Q: The target is an exonuclease from Thermofilum: MATYTVIPVLHNTNSSQRVAEVARIAYGLGYNTLVLSRVYGPAAQVGIPEAQKLALRHNCNLIVLSDLPEVVELLRPNVILVAVPGKYGGRELSEVLKELEGKTSGGEASRIAVVFGGAEPGLSQKEMKTGELVHPDGVEEDIGSTGVAAVTLYLVARWLSLLRTRGATTREGV

The starting minibinder is: DDDTALIKAFNLKIGGYRYRVLKINSPDKPVYLVDIIPEDDKKFDEKKRFYKDISEEEYKKLKELAKKQ

Predicted complex (target, then binder):
Amino acid sequence: MATYTVIPVLHNTNSSQRVAEVARIAYGLGYNTLVLSRVYGPAAQVGIPEAQKLALRHNCNLIVLSDLPEVVELLRPNVILVAVPGKYGGRELSEVLKELEGKTSGGEASRIAVVFGGAEPGLSQKEMKTGELVHPDGVEEDIGSTGVAAVTLYLVARWLSLLRTRGATTREGV
Amino acid sequence: DDDTALIKAFNLKIGGYRYRVLKINSPDKPVYLVDIIPEDDKKFDEKKRFYKDISEEEYKKLKELAKKQ
Repeated sequence: MATYTVIPVLHNTNSSQRVAEVARIAYGLGYNTLVLSRVYGPAAQVGIPEAQKLALRHNCNLIVLSDLPEVVELLRPNVILVAVPGKYGGRELSEVLKELEGKTSGGEASRIAVVFGGAEPGLSQKEMKTGELVHPDGVEEDIGSTGVAAVTLYLVARWLSLLRTRGATTREGV
Repeated sequence: DDDTALIKAFNLKIGGYRYRVLKINSPDKPVYLVDIIPEDDKKFDEKKRFYKDISEEEYKKLKELAKKQ
């Protein structure tokens, strides 16, 4: 059985509201760690303190780094998913997650970073190539960066939950 | 609490501050970080850097202190 550690990464924002909203979403959906990359202005001055309070409340982690290369170096993810609305391309998230199951069935740990832009535009063309470009299933239009984060993280959380349920059922033989 | 987990963390309190201590497992060697946060929310100051690199020796010292709390 594969073990998945999924780490949301919010990249490139000056909005304190966006930082707080994404932190609330990530911790509320059960992700233990949120990474903030290249946050500045009000996002740094107000958003980071608010996200830290949320992290403490949930007994979760907040990591603040200057840019995406530092995130990759620190976390050394096997898999980087870059989430955008479908109109900007990418594969369906469900398809990519199913493919990942097939590749990791040998029981190895998988470190997955899920990257969202925190502005419009939040990710450069070069940054979109940092990982595999995906879109949340059924999301074609631009629903804003918080919306993409919420839907994507929800879908990934459901995927993790289903894997755990299947593992428990198989182990118990019910 | 799995030793192979990508990120392990614990908390401790020292002198009116809360320390969140992280061990991040990496293919080469672990990275150790500490985030130091005042317990009084009114004293929160974003300009105070929250993550510092610490040595393995410092990490072990903090872990032992946390067990005593």

A: All structures and outcomes here are computed predictions, with no experiment to confirm them.

Q: The first round is R20I/V31E, on the binder's second and third strands. R20 hydrogen-bonds to target N59 and N61, and V31 rests against target L74. What happens?

A: The variant is predicted to bind far worse, so the start remains the baseline. It has no reliable placement. Isoleucine cannot make arginine's hydrogen bonds, and glutamate brings charge beside a leucine, so either mutation could be responsible.

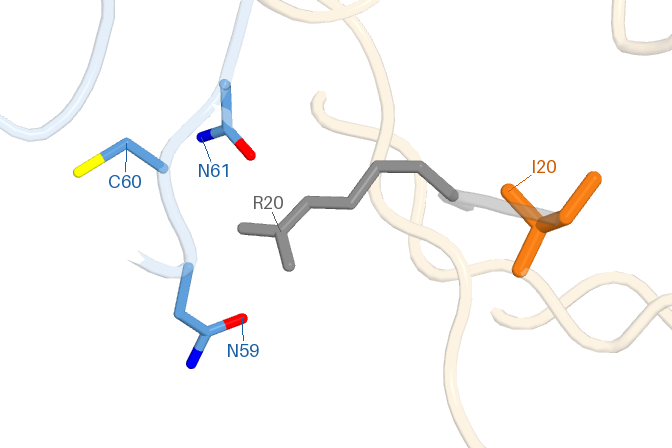
R20I is overlaid on the earlier pose near target N59, C60 and N61, with the old side chain gray, the new one orange and target residues blue. Throughout, dashed lines are the polar contacts of just the one model drawn; some don't hold up in repeat predictions, and the text doesn't count them.

Q: What about A9Q/R18I/D28E? Strand residues A9 and R18 graze target N61 and lean on target L56, respectively, while loop residue D28 forms a salt bridge with target R76.

A: It scores below the baseline and is dropped. Its position on the target is uncertain, so contacts cannot explain the loss.

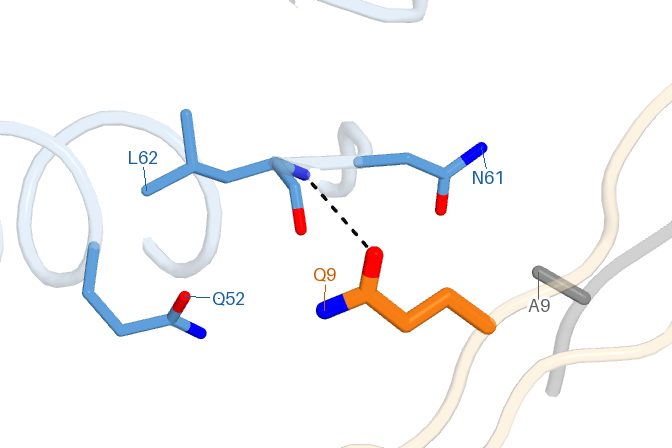
A9Q is shown with target Q52, N61 and L62.

Q: L6Y/S26N changes two loop residues. L6 lies against target T5 and R111, and S26 just reaches target R76. How does it fare?

A: It is predicted to bind better and becomes the baseline. Y6 keeps leucine's partners, adds target I7 and L75, and hydrogen-bonds to the L75 backbone. N26 bonds to the backbone of target L74 and rests on R76. Both larger side chains plausibly help by reaching farther, though their shares are unknown.

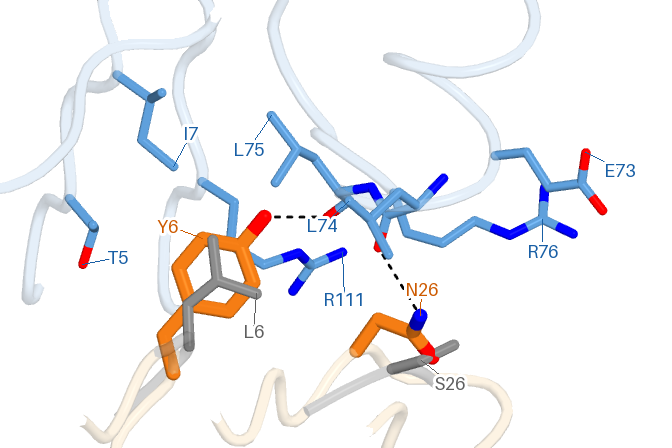
L6Y/S26N is shown with target T5, I7, L74, L75, R76 and R111.

Q: And F44D, replacing a loop phenylalanine that touches target P49 and Q52?

A: Predicted binding is about the same, and the baseline stays. D44 has no lasting target contact, which suggests the ring contributes little here.

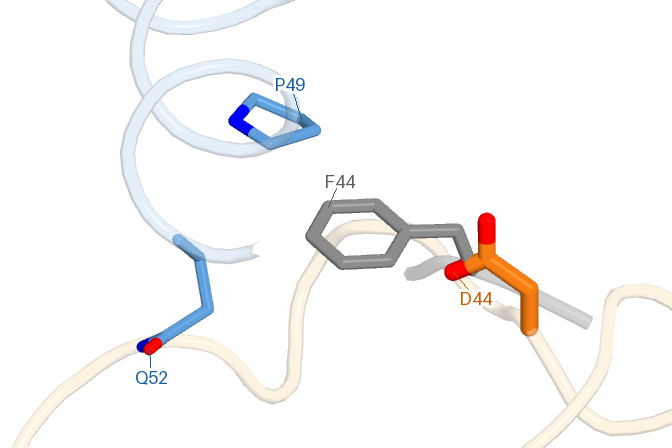
F44D is shown with target P49 and Q52.

Q: Binder I7, on the first strand, sits against target T33. What does I7D do?

A: The calculation strongly disfavors it, so I7 stays. No dependable pose emerges. A likely reason is the cost of pulling a charged group away from water at a site that suits a hydrophobic side chain.

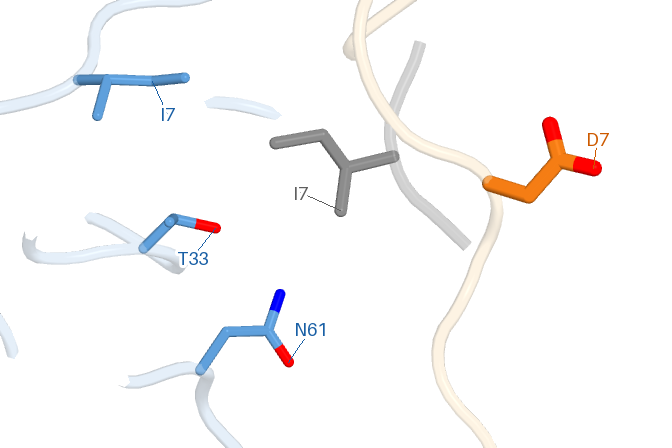
Binder I7D is overlaid on the earlier pose near target I7, T33 and N61.

Q: I7Q/D41Q puts a neutral amide by target T33 and replaces loop residue D41, which forms a salt bridge with target K53. What is the result?

A: It is predicted to bind far more weakly and is set aside, with its placement unresolved. Polarity at binder position 7 may be unwelcome even without charge, but losing the salt bridge could also matter.

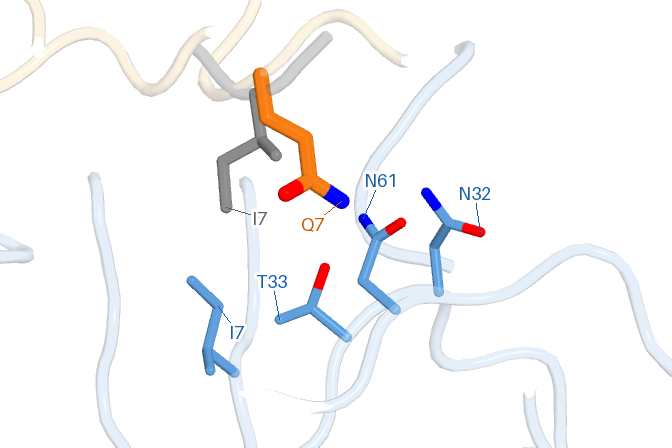
Binder I7Q is overlaid on the earlier pose near target I7, N32, T33 and N61.

Q: E46Y/R49N/Y51S alters three loop positions. E46 touches target Q45 and bonds to its backbone, R49 has no consistent partner, and Y51 lies on target L62 and I63, bonding to the L62 backbone. How does it compare?

A: It scores above the baseline, and all three mutations carry forward. Y46 rests on target A44 and Q45, N49 grazes target V64, and S51 hydrogen-bonds to the V64 backbone. Binder L33 also meets target I63. The small serine may let the binder settle closer to that target strand, but no mutation is isolated.

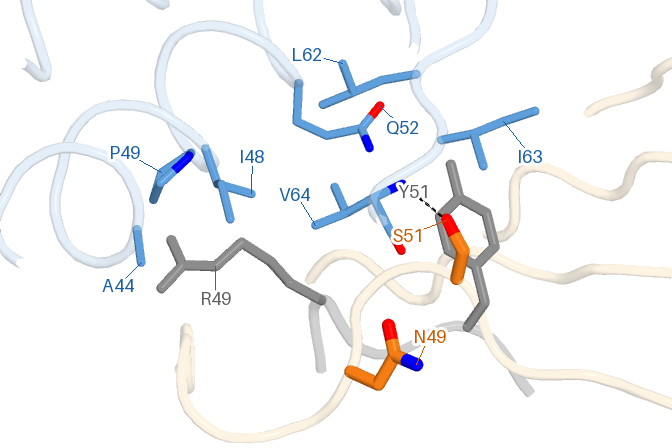
R49N/Y51S is shown with target A44, I48, L62, I63 and V64.

Q: What about N26L/N49R? N26 bonds to the backbone of target L74 and touches R76, while N49 only skims target V64.

A: The pair is predicted to destabilize the complex greatly and is not kept. No trustworthy pose results. Leucine cannot supply asparagine's side-chain hydrogen bond, a plausible cause, although the arginine may contribute.

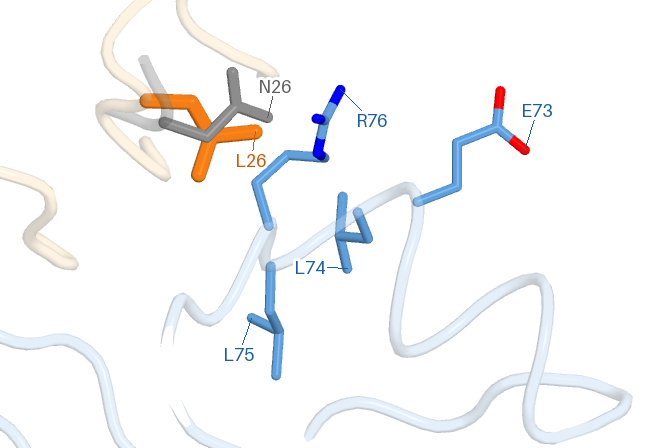
N26L is overlaid on the earlier pose near target E73, L74, L75 and R76.

Q: Y6I replaces the tyrosine that touches target T5, I7, L75 and R111 and bonds to the L75 backbone. What follows?

A: It scores about level with the baseline, which keeps Y6. I6 reaches only target T5 and R111. Binder P27 loses R111, but binder N26 and the N25 backbone gain hydrogen bonds to it, perhaps compensating.

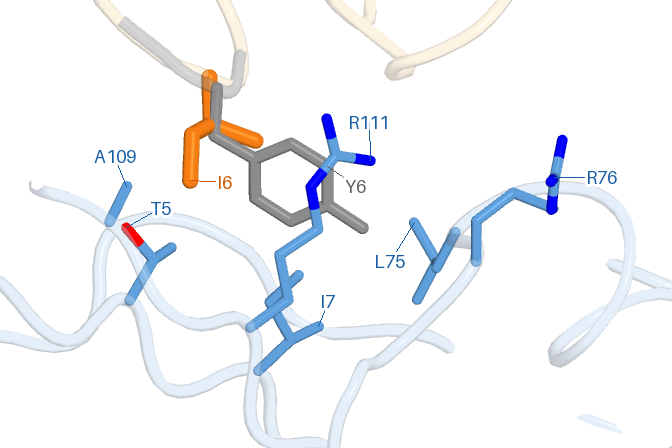
Y6I is shown with target T5, I7, L75 and R111.

Q: In D41E/F44N/F50Y, all in loops, D41 pairs with target K53, F44 covers target I48 and P49, and F50 touches target V64. What is predicted?

A: It is predicted to bind much worse, so the baseline holds. E41 hardly reaches K53, N44 has no stable partner, and Y50 stays on V64. The binder shifts, separating its R20, N26 and V31 from target N59, R76 and L74, respectively. That wider disruption probably explains the loss, though its trigger is unclear.

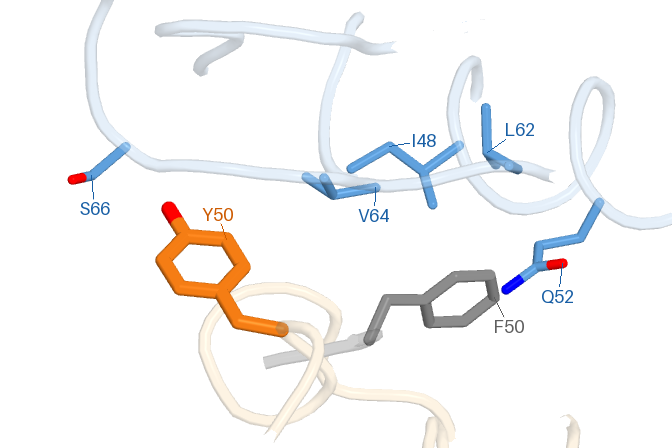
F50Y is shown with target I48, Q52, L62, V64 and S66.

Q: How about I7L/Y46L, where binder I7 touches target T33 and Y46 lies over target A44 and Q45?

A: It scores far below the baseline and is discarded. With no credible pose, contacts offer no explanation. Leucine preserves hydrophobicity at position 7, so shape might matter there, or the fault may lie at position 46.

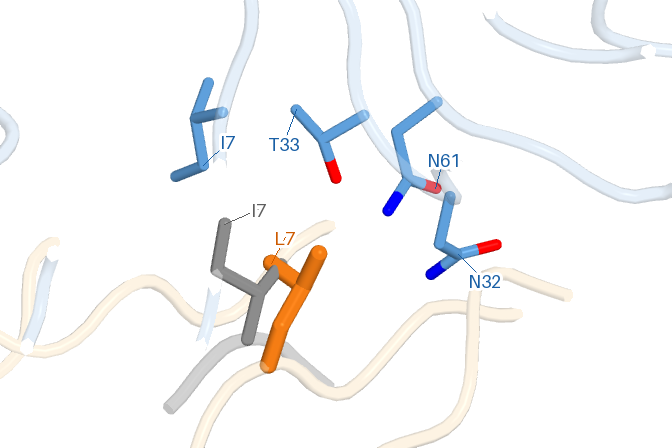
Binder I7L is overlaid on the earlier pose near target I7, N32, T33 and N61.

Q: Next is D35T/F44D/S51T. Third-strand D35 brushes target L62, F44 covers target I48 and P49, and S51 bonds to the backbone of target V64. What happens?

A: The calculation has no real preference, and the baseline stays. T35 lightly touches target Q52 and L62, while D44 makes no lasting contact. T51 keeps the bond to V64, pairs with it backbone to backbone, and touches target I63. Threonine seems able to fill serine's role.

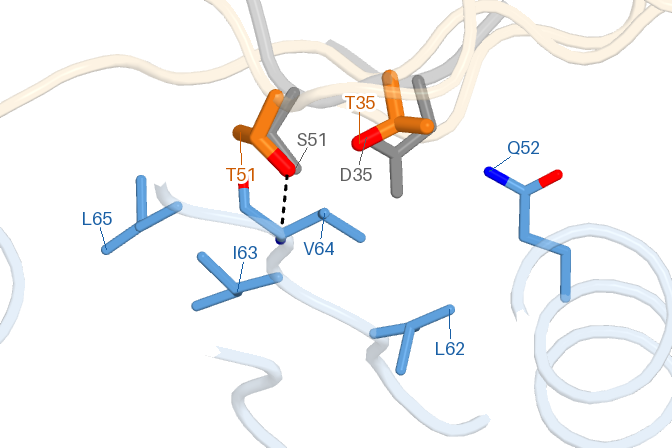
D35T/S51T is shown with target Q52, L62, I63, V64 and L65.

Q: And I7E/D28E/F44I? Binder I7 meets target T33, D28 pairs with target R76, and F44 sits on target I48 and P49.

A: This set is strongly disfavored by the calculation and dropped. E28 keeps the salt bridge and I44 still touches P49, but E7 loses steady contact and binder I24 leaves target L74. Charge at position 7 is the likeliest cause, given I7D alone.

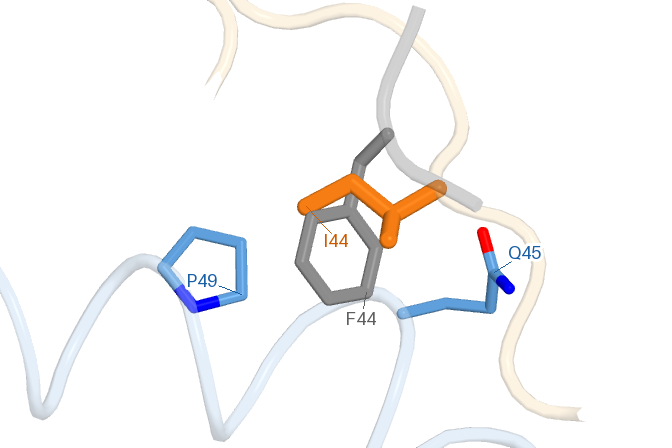
F44I is shown near target Q45 and P49, with the old binder overlaid on the new pose.

Q: R18Y changes a second-strand residue that leans on target L56. How does it do?

A: It is predicted to bind more tightly and joins the baseline. Y18 still touches L56, and its ring probably suits that helix leucine better than arginine does. Elsewhere, binder R20 gains a bond to the backbone of target C60, while binder N49 and F50 reach target I48 and S66, respectively.

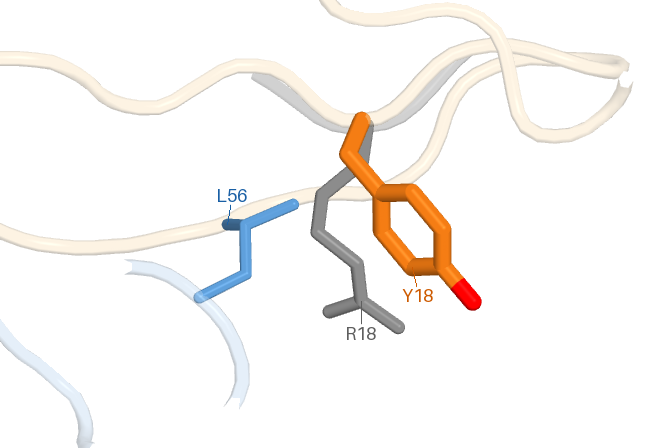
R18Y is shown with target L56.

Q: Y46E/N49R/D53K restores two starting residues and reverses a loop charge. Y46 touches target Q45, N49 touches target I48, and D53 has no regular partner. What is the outcome?

A: The calculation favors it, making it the baseline. E46 lies on target A44 and Q45 and hydrogen-bonds to Q45. R49 touches target A44 and I48 and bonds to the backbone of target V39, while binder K53 just grazes target L74. Arginine's reach may be more useful now that position 51 is small, but credit cannot be divided among the three.

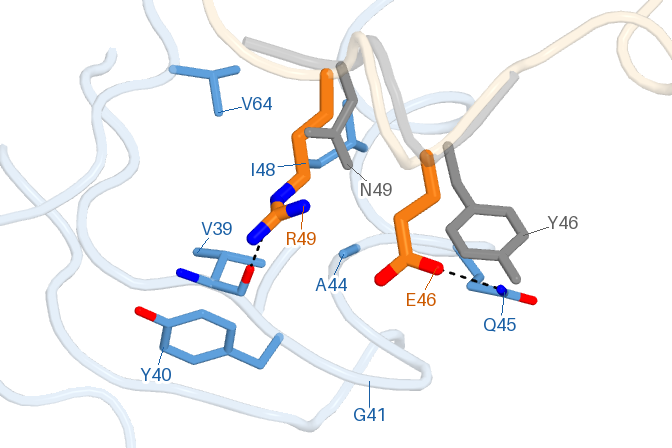
Y46E/N49R is shown with target V39, A44, Q45 and I48.

Q: What of I37N/F44M? Third-strand I37 sits against target Q52 and L56, and F44 against target Q45, I48 and P49.

A: It is predicted to bind much more weakly and is not adopted. N37 keeps only Q52, and M44 merely skims Q45. Binder I24 and L33 leave target L74, and R20 loses its bond to target C60. Since F44D is tolerated in earlier rounds, losing hydrophobic contact at position 37 is the stronger suspect.

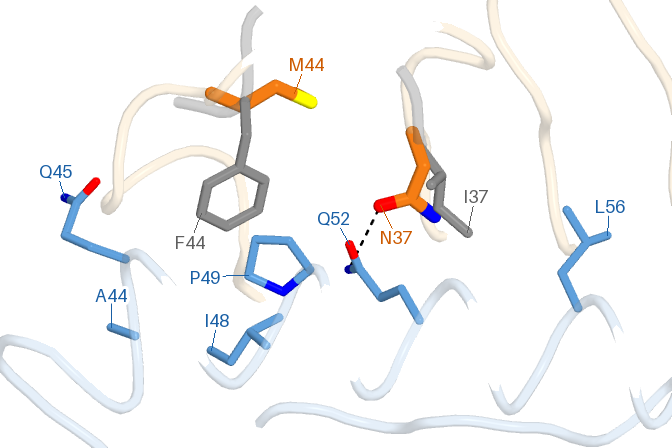
I37N/F44M is shown with target Q45, I48, P49, Q52 and L56.

Q: In I7F/R20Q/E46F, binder I7 touches target T33, R20 bonds to target N59, C60 and N61, and E46 touches target A44 and bonds to Q45. How does it compare?

A: Predicted binding is essentially unchanged, so the baseline stands. F7 spreads over target T5, I7, T33 and L75. Q20 touches target N61 and bonds to the L62 backbone, and F46 stays on A44 and Q45. Broader hydrophobic contact may offset the lost hydrogen bonds.

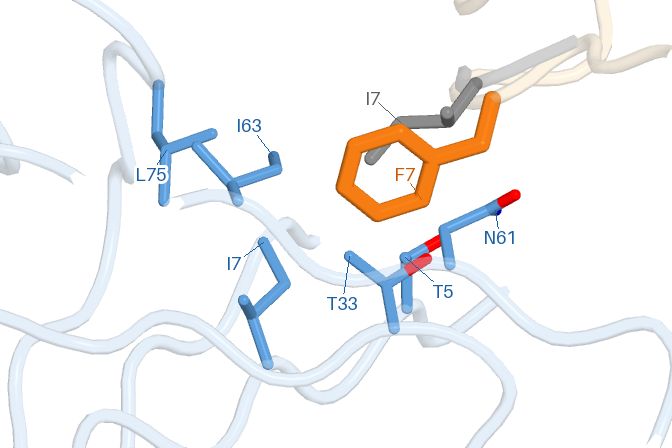
Binder I7F is shown with target T5, I7, T33 and L75.

Q: Which design is best overall?

A: The one carrying L6Y/R18Y/S26N/Y51S/D53K, which has a confidently modelled interface and is predicted to bind far better than the start: DDDTAYIKAFNLKIGGYYYRVLKINNPDKPVYLVDIIPEDDKKFDEKKRFSKKISEEEYKKLKELAKKQ

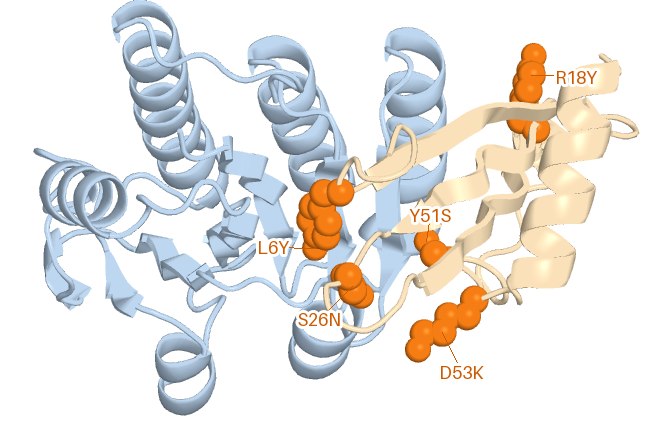
The final complex has the target pale blue, the binder pale orange and side chains that differ from the start as orange spheres.

Q: What does this target want from a binder?

A: The predictions favor broad hydrophobic contact supported by hydrogen bonds to the target's backbone. Binder L22, I24, V31 and L33 cover the patch around target I63 and L74. Target L56 suits an aromatic ring at binder position 18, the only gain traced to a single mutation, and probably a hydrophobic residue at 37. Binder position 7, beside target T33, accepts isoleucine or, in one combination, phenylalanine, while position 6 accepts tyrosine or isoleucine.

For polar contacts, the favored binders have asparagine at 26 for the backbone of target L74 and a small hydroxyl side chain at 51 for that of target V64. The best also uses R20 near target N59, E46 and R49 around target A44, and D28 and D41 opposite target R76 and K53. Binder position 44 appears more forgiving.

The predictions argue most clearly against an acidic residue at binder position 7. Glutamine or leucine there, isoleucine at 20, leucine at 26, glutamate at 31 and asparagine at 37 also warrant caution, although each is disfavored only alongside another mutation.